# Nanobody mutations at the interface with a PqqD family protein

The target is a PqqD family protein from Bacteroidota.

Target sequence: MNNMKNFTISNKGVAFENFIDEIVVVNLPIGYYYSLKGSARALFLHIVNGSNREILSKFIVSNFEVTMEDAVSAAEDFITKLDGHNLLVETMNVEDIIPNEMIERTPFDIPTIEIYDDMKELLSLDPIHDVDSVQGWPLKK

Starting nanobody, numbered sequentially along the chain: DVQLQASGGGSVQAGGSLRLSCVASQNINNFILMGWYRQVPGSQRERVALIFREDTVYAGSVEGRFTISRDNAKNSIYLQMNNLKPEDSAVYYCRASRGKGYWGQGTQVTVSS

A model of the two together, with the target as the first chain:
Amino acid sequence: MNNMKNFTISNKGVAFENFIDEIVVVNLPIGYYYSLKGSARALFLHIVNGSNREILSKFIVSNFEVTMEDAVSAAEDFITKLDGHNLLVETMNVEDIIPNEMIERTPFDIPTIEIYDDMKELLSLDPIHDVDSVQGWPLKK
Amino acid sequence: DVQLQASGGGSVQAGGSLRLSCVASQNINNFILMGWYRQVPGSQRERVALIFREDTVYAGSVEGRFTISRDNAKNSIYLQMNNLKPEDSAVYYCRASRGKGYWGQGTQVTVSS
């Protein structure tokens, strides 16, 4: 499942736009879109340039008021969520994080991803049978 | 409060073309995902084409024949349907979403052999 060492955001049917206070990500083939705010937005923007578990953890500690232990846990959870939605692809291009004490660390909110799924709505318009679309995405990989 | 007006359906012979239009009651830049769906009696409504900004995706059965587009100045999306086949006959619906999704009323497309 987590076979990728180095990864970036997929460009295969995935598009995103960086707004002032959120990133919106669209997975066009499946019709899902996602809203990422706060720390999730920062982590996503970092991954766009290529990352891995170690580098992402260093990024989190460098930018947020959090321990390395909690940063490692948050990084793993965030990567697992993105990978489960097919939002990551392998890359060869990553740059390590060089500590910069001049960067002011900010409070860390747990990264969350809001998910919007049109399949649940489509099934309710034609309710031949009940289909559970609980947040267990990817619902049908 | 959000209204989508779909139009442009009709009857056409196989191999013909139609252009569907969907006009929104508000600025379409307020939506994230827009698209066209279709439904034949007795079946689920299915995705035909989706658009986000300038990125598009199509159902395999229509790829190469159908083109979704948007015109921000007219608050509209379109579906150009070329080389129509009898199996394209359906009620076509437009949808726009930002969190909540909104549906237009359907427009009937009928393709005769």
């Amino acid at each position: 499942m987590n076979n990728m060492k180095n990864f970036t955001i997929s460009n295969k049917g995935v598009a995103f736009e960086n707004f002032i206070d959120e990133i919106v990500v669209v997975n066009l083939p499946i019709g899902y879109y996602y809203s990422l705010k706060g720390s999730a937005r920062a982590l996503f923007l970092h991954i766009v340039n290529g990352s891995n578990r170690e580098i992402l953890s260093k990024f989190i500690v460098s930018n947020f008021e959090v321990t390395m232990e909690d940063a490692v846990s948050a990084a793993e959870d965030f990567i697992t969520k993105l990978d489960g939605h097919n939002l990551l692809v392998e890359t060869m291009n990553v740059e390590d994080i060089i500590p910069n004490e001049m960067i002011e660390r900010t409070p860390f909110d747990i990264p969350t991803i809001e998910i919007y799924d049109d399949m649940k709505e489509l099934l309710s318009l034609d309710p031949i049978h009940d289909v559970d679309s609980v947040q267990g995405w990817p619902l049908k990989k | 409060d959000v209204q989508l007006q779909a139009s442009g359906g009709g009857s056409v012979q196989a191999g013909g073309s139609l252009r569907l239009s969907c006009v929104a009651s508000q600025n379409i830049n307020n939506f994230i995902l827009m698209g066209w769906y279709r439904q034949v009696p007795g079946s689920q409504r299915e995705r035909v084409a989706l658009i986000f900004r300038e990125d598009t995706v199509y159902a395999g059965s229509v790829e190469g024949r159908f083109t979704i587009s948007r015109d921000n100045a007219k608050n509209s999306i379109y579906l150009q349907m070329n080389n129509l086949k009898p199996e394209d006959s359906a009620v076509y619906y437009c949808r726009a979403s930002r969190g909540k999704g909104y549906w237009g009323q359907g427009t009937q497309v009928t393709v005769s052999s």

Every structure and binding outcome described here comes from computation rather than experiment.

## CDR1 and CDR2 against the hydrophobic face

Carrying Phe52→Ala, Thr56→Tyr and Ser97→Glu in the binder, the modelled complex appears far less stable than that of the starting nanobody, the initial working design. Phe52 in CDR2 originally covers target strand residues Ala15, Phe16, Val24 and Val26, while Thr56 and Ser97 only graze the target. Alanine cannot fill the ring's space, a plausible cost, but the mutant has no reliable pose in which to check this.

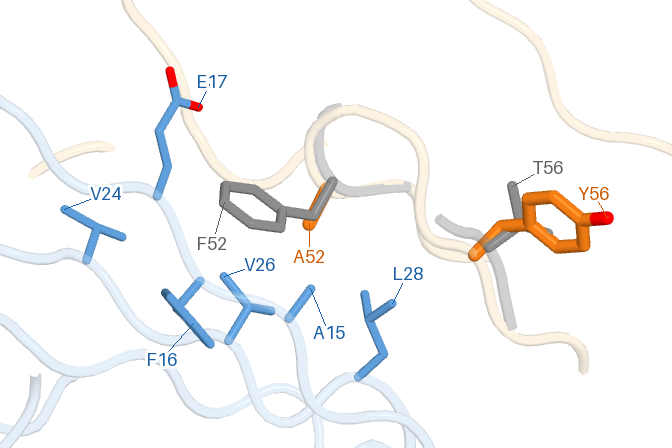
Phe52→Ala and Thr56→Tyr on the earlier pose near target Phe16, Val26 and Leu28, with old side chains gray, new ones orange and target residues blue. The close-ups each come from a single predicted structure, whose polar contacts are dashed; only those that persist from model to model count as bonds in the text.

Should the binder carry Asn29→Asp, Leu33→Phe and Asp55→Ile, its affinity is predicted to fall sharply. Leu33 in CDR1 rests against target Tyr33 in the working design, whereas Asn29 and Asp55 make little or no contact. A rigid aromatic ring may crowd that site, although the mutant cannot be placed with confidence.

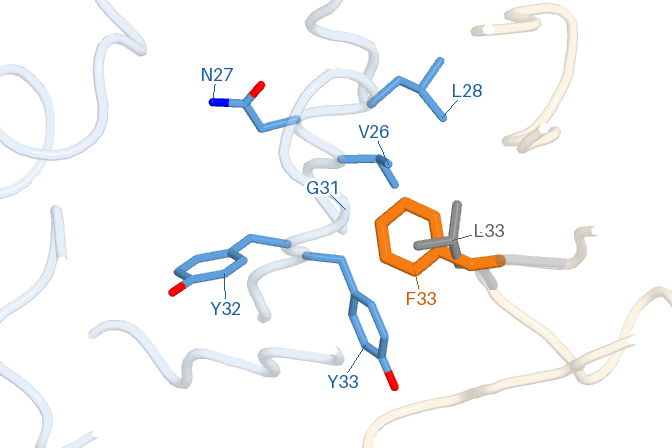
Leu33→Phe on the earlier pose, near target Val26, Leu28 and Tyr33.

One would expect the mutant with Leu33→Phe and Asp55→Ser to bind much more weakly than the working design. Again no dependable pose emerges. The shared phenylalanine is a suspect, but both mutants also replace Asp55, which lightly contacts target Ala15 and Leu28.

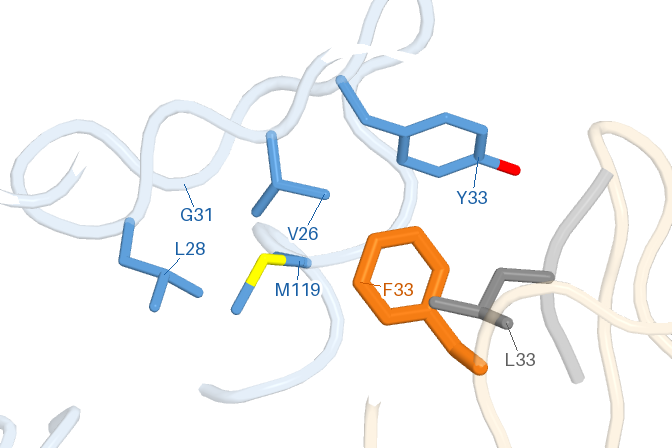
Leu33→Phe among target Val26, Leu28, Tyr33 and Met119.

In the mutant with Asp55→Asn and Val57→Thr, the predicted interaction is strengthened. Both CDR2 side chains keep roughly their size and contacts: Asn55 brushes target Ala15 and Leu28, and Thr57 lies against Leu28. Binder Arg53 stops packing against target Glu17 but retains the salt bridge. These contacts do not explain the gain, though removing a charge beside nonpolar residues may help. Both mutations enter the working design.

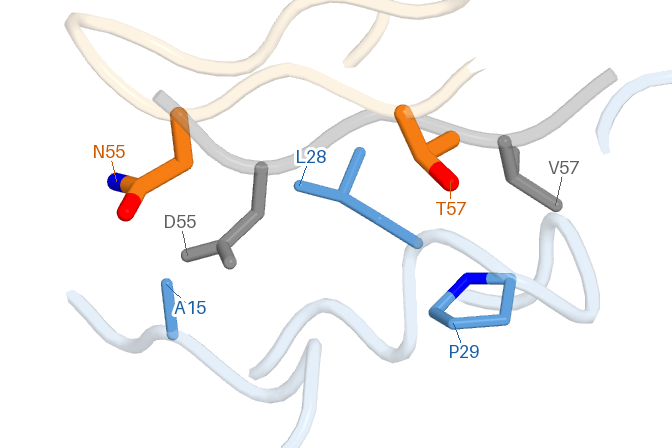
Val57→Thr and Asp55→Asn beside target Ala15, Leu28 and Pro29.

With the new working design as the baseline, Ile32→Val, Leu33→Ile and Phe52→His lower the predicted affinity. Val32 exchanges target Phe19 for Val26, Ile33 adds Leu28, and binder Thr57 reaches target Pro29. His52 hydrogen-bonds to target Glu17 and contacts Val26 and Leu28, but leaves Ala15 and Phe16. The new contacts may not repay the loss of hydrophobic packing on the target's phenylalanines.

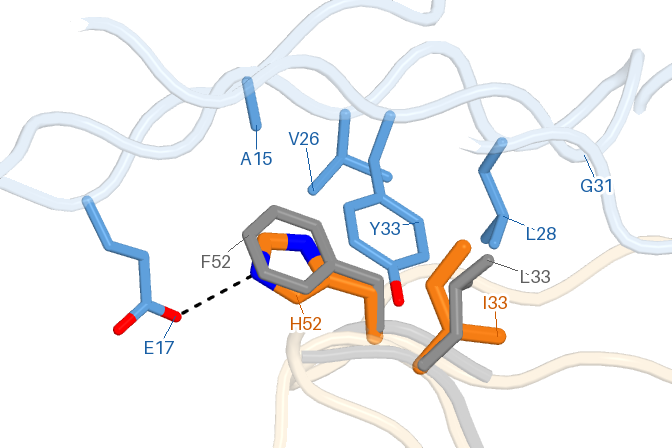
Phe52→His and Leu33→Ile near target Glu17, Val26, Leu28 and Tyr33, with the old binder overlaid on the new pose.

## The hydrophobic face and its acidic rim

Much weaker binding is computed for Leu33→Gln, Thr57→Ile and Arg98→Tyr. The mutant's placement is uncertain, leaving only the old contacts as a guide. Glutamine puts a polar amide where Leu33 meets target Val26 and Tyr33, and tyrosine cannot reproduce the salt bridge from Arg98 in CDR3 to target Glu22.

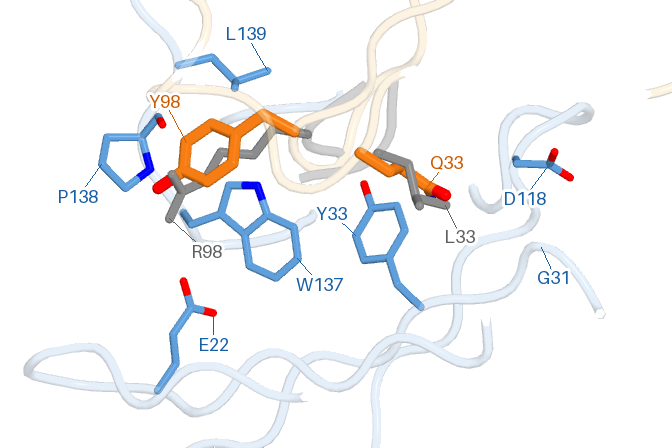
Leu33→Gln and Arg98→Tyr on the earlier pose, near target Glu22, Tyr33 and Trp137.

Carrying Arg53→Gly and Arg98→Lys, the binder forms a complex that appears far less stable in the model. The arginines originally pair with target Glu17 and Glu22, respectively. The mutant docks differently and loses both pairings: Gly53 only skims target Glu17 and Phe19, and Lys98 lies near the like charge of target Lys37. Keeping a positive charge at position 98 is not enough to preserve its bridge in this combination.

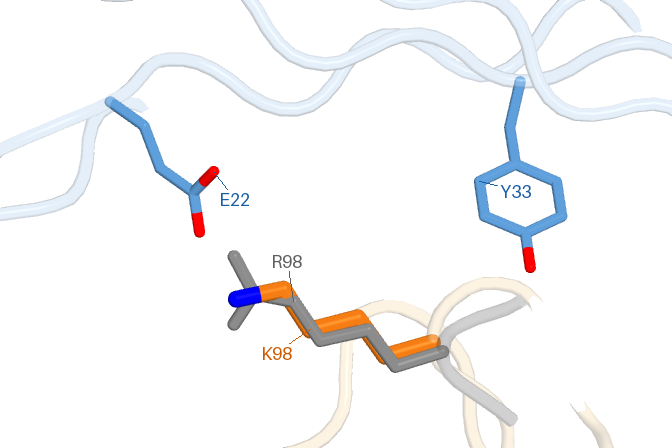
Arg98→Lys near target Glu22 and Tyr33, with the old binder overlaid on the new pose.

Should the binder carry Ile32→Leu, Phe52→Gly and Arg98→Asp, its affinity is expected to drop steeply. No trustworthy pose is available, but each mutation has a possible cost. Leucine reshapes the contact with target Phe19, Val24 and Tyr33, glycine removes the CDR2 ring, and aspartate places an acid where target Glu22 had a positive partner.

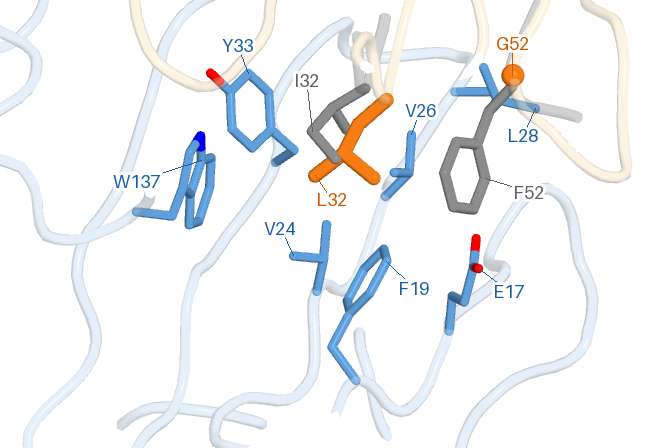
Ile32→Leu and Phe52→Gly on the earlier pose, near target Phe19, Val24, Val26 and Tyr33.

One would expect the mutant with Ile32→Leu and Leu50→Asn to bind far more weakly than the working design. Its pose is unresolved. Leu50 makes only glancing contact with target Leu28, Gly31 and Asp118 beforehand, which suggests that the branching of the more closely packed Ile32 matters. A polar group at position 50 could also be responsible.

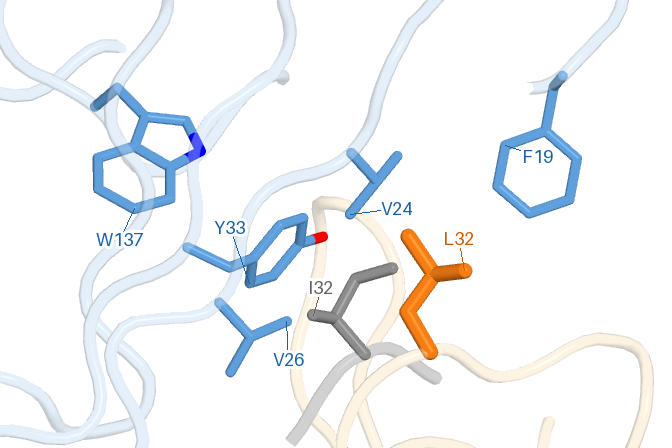
Ile32→Leu among target Phe19, Val24, Val26 and Tyr33.

In the mutant with Thr57→Asn and Arg98→Tyr, the predicted interaction is roughly preserved, and the working design stays unchanged. Asn57 contacts target Pro29 as well as Leu28, while Tyr98 gives up the salt bridge and only grazes target Glu22 and Tyr33. Either that bridge is dispensable or Asn57 offsets its loss. The earlier large drop involving Arg98→Tyr therefore more likely reflects Leu33→Gln or Thr57→Ile.

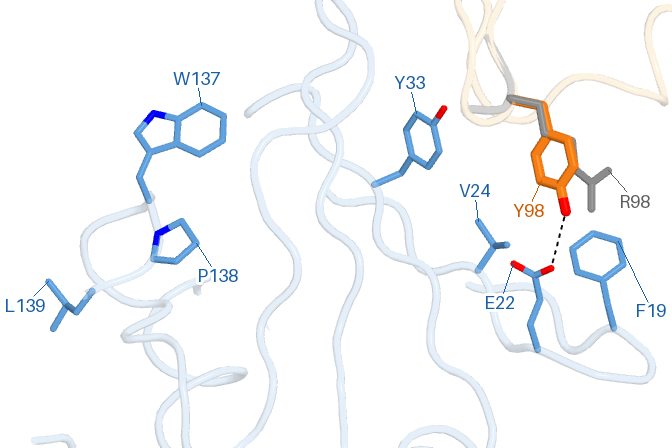
Arg98→Tyr near target Phe19, Glu22, Tyr33 and Trp137.

Relative to the working design, Leu33→Phe and Arg95→Ser greatly lower the predicted affinity. Arg95 in CDR3 has only marginal contact with target Asp118, whereas Leu33 fits against target Val26 and Tyr33. Crowding by phenylalanine is again plausible, although the model settles on no clear binding geometry.

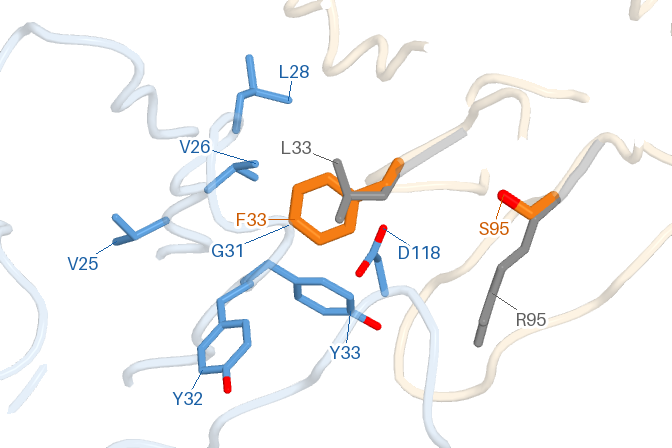
Leu33→Phe and Arg95→Ser on the earlier pose, near target Val26, Tyr33 and Asp118.

Far weaker binding is computed for Ile32→Leu with Leu33→Phe. The nanobody adopts another pose, in which both residues leave target Tyr33. Leu32 merely brushes target Val24, Val26 and Trp137, and Phe33 moves onto target Leu123. Because both replacements are hydrophobic, this part of the interface appears to select for shape as well.

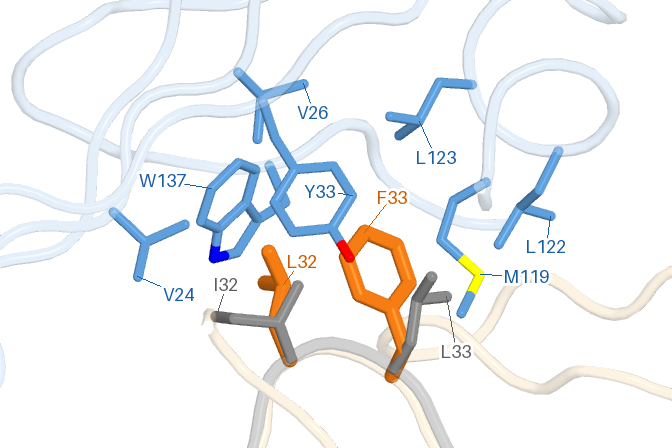
Leu33→Phe and Ile32→Leu near target Val24, Tyr33 and Leu123, with the old binder overlaid on the new pose.

## CDR1 and the CDR3 edge near target Tyr33 and Asp118

Carrying Ile32→Leu, Arg95→Lys and Ser97→Phe, the modelled complex appears much less stable than that of the working design. The mutant has no credible pose, so the cause remains open. Besides the altered branching at position 32 and the shorter side chain near target Asp118, a large ring may not fit where Ser97 approaches target Tyr33.

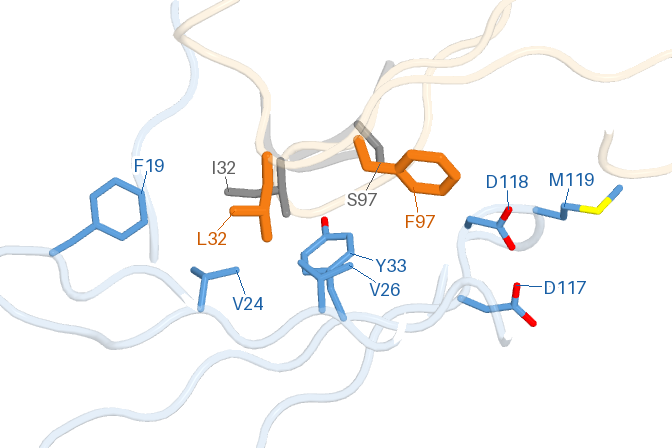
Ile32→Leu and Ser97→Phe on the earlier pose, near target Val24, Tyr33, Asp118 and Met119.

Should the binder carry Thr57→Asp, Gly99→Arg and Lys100→Asn, its affinity is predicted to rise. In a shifted pose, Arg99 keeps glycine's backbone hydrogen bond to target Tyr33 and adds salt bridges to target Glu22 and Glu114. It also packs against and hydrogen-bonds to target Tyr116, despite the nearby positive charge of target Lys37. Asp57 contacts target Leu28 and Pro29, and position 100 still has no lasting contact. Arg99 is the likeliest contributor, but no mutant isolates it. All three mutations enter the working design.

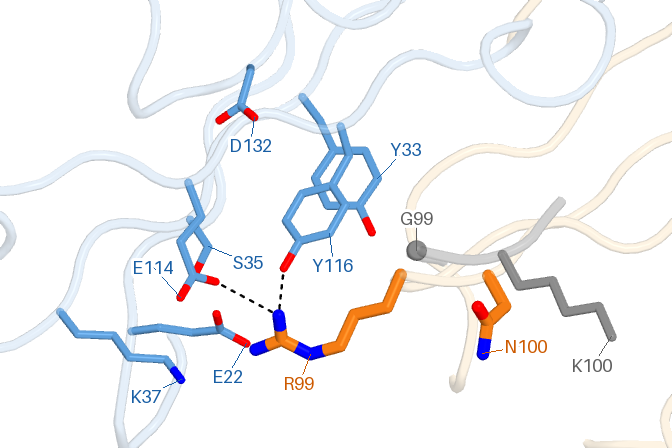
Gly99→Arg and Lys100→Asn near target Glu22, Tyr33, Lys37, Glu114 and Tyr116.

One would expect the mutant with Phe31→Leu and Asn100→Lys to bind more tightly than this updated working design, and both mutations are retained. Position 31 makes no steady contact before or after, and the restored Lys100 only just reaches target Asp118, so direct contacts explain little. The pose shifts, however: binder Leu33 gains target Met119, and framework Tyr37 trades its hydrogen bond to target Asp118 for the backbone of Met119 and Lys120. Binder Arg45 leaves target Leu122, and binder Arg47 loses its bridge to Asp118. The gain may arise from this reseating.

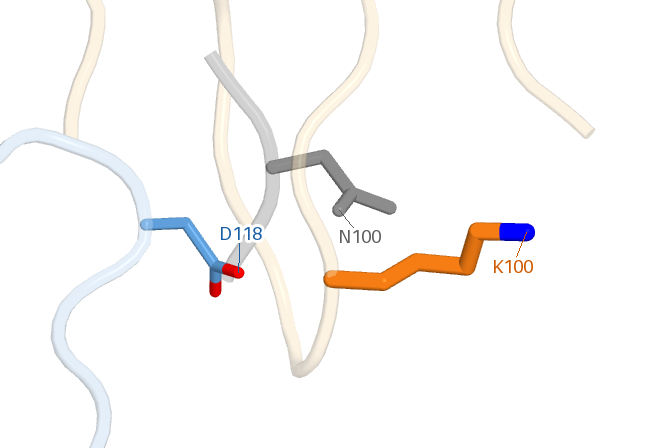
Asn100→Lys beside target Asp118.

## The complete interface

The best design differs from the start by Phe31→Leu, Asp55→Asn, Val57→Asp and Gly99→Arg. It is predicted to bind far better than the starting nanobody, with a confidently modelled interface.

Final sequence: DVQLQASGGGSVQAGGSLRLSCVASQNINNLILMGWYRQVPGSQRERVALIFRENTDYAGSVEGRFTISRDNAKNSIYLQMNNLKPEDSAVYYCRASRRKGYWGQGTQVTVSS

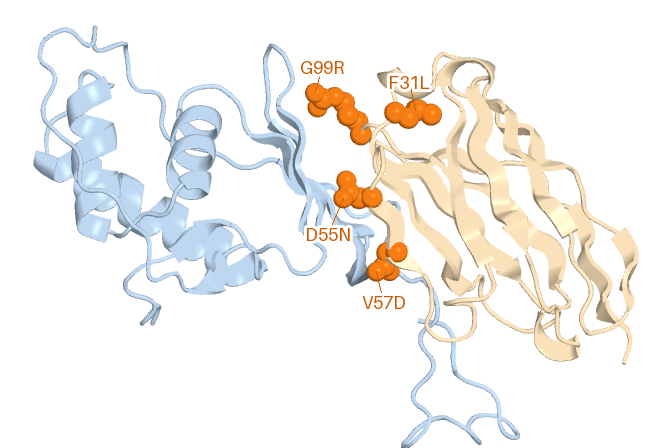
The final complex, with the target pale blue, the binder pale orange and side chains that differ from the start as orange spheres.

The predictions favor a closely fitted hydrophobic center, with binder Ile32, Leu33 and Phe52 covering target Ala15, Phe16, Val24, Val26 and Tyr33. Around it, they favor arginines at binder positions 53, 98 and 99, paired with target Glu17, Glu22 and Glu114, although Arg98 appears replaceable in one combination. Near target Ala15, Leu28 and Pro29, they favor neutral Asn55 and accept small polar or acidic side chains at position 57. Framework Tyr37, Gln44, Arg47 and Trp103, with Arg95 and Ser97 of CDR3, supply hydrogen bonds and packing along the target loop from Asp118 to Ser124, though the framework positions remain untested.

The predictions disfavor combinations that reshape Ile32, make Leu33 aromatic or polar, replace Phe52 with a small or polar residue, put a bulky or acidic side chain at position 97, or remove Arg53 and Arg98 together. Every mutant containing Ile32→Leu or Leu33→Phe fares far worse. Neither is tested alone, but the pattern argues against even conservative substitutions at the hydrophobic center.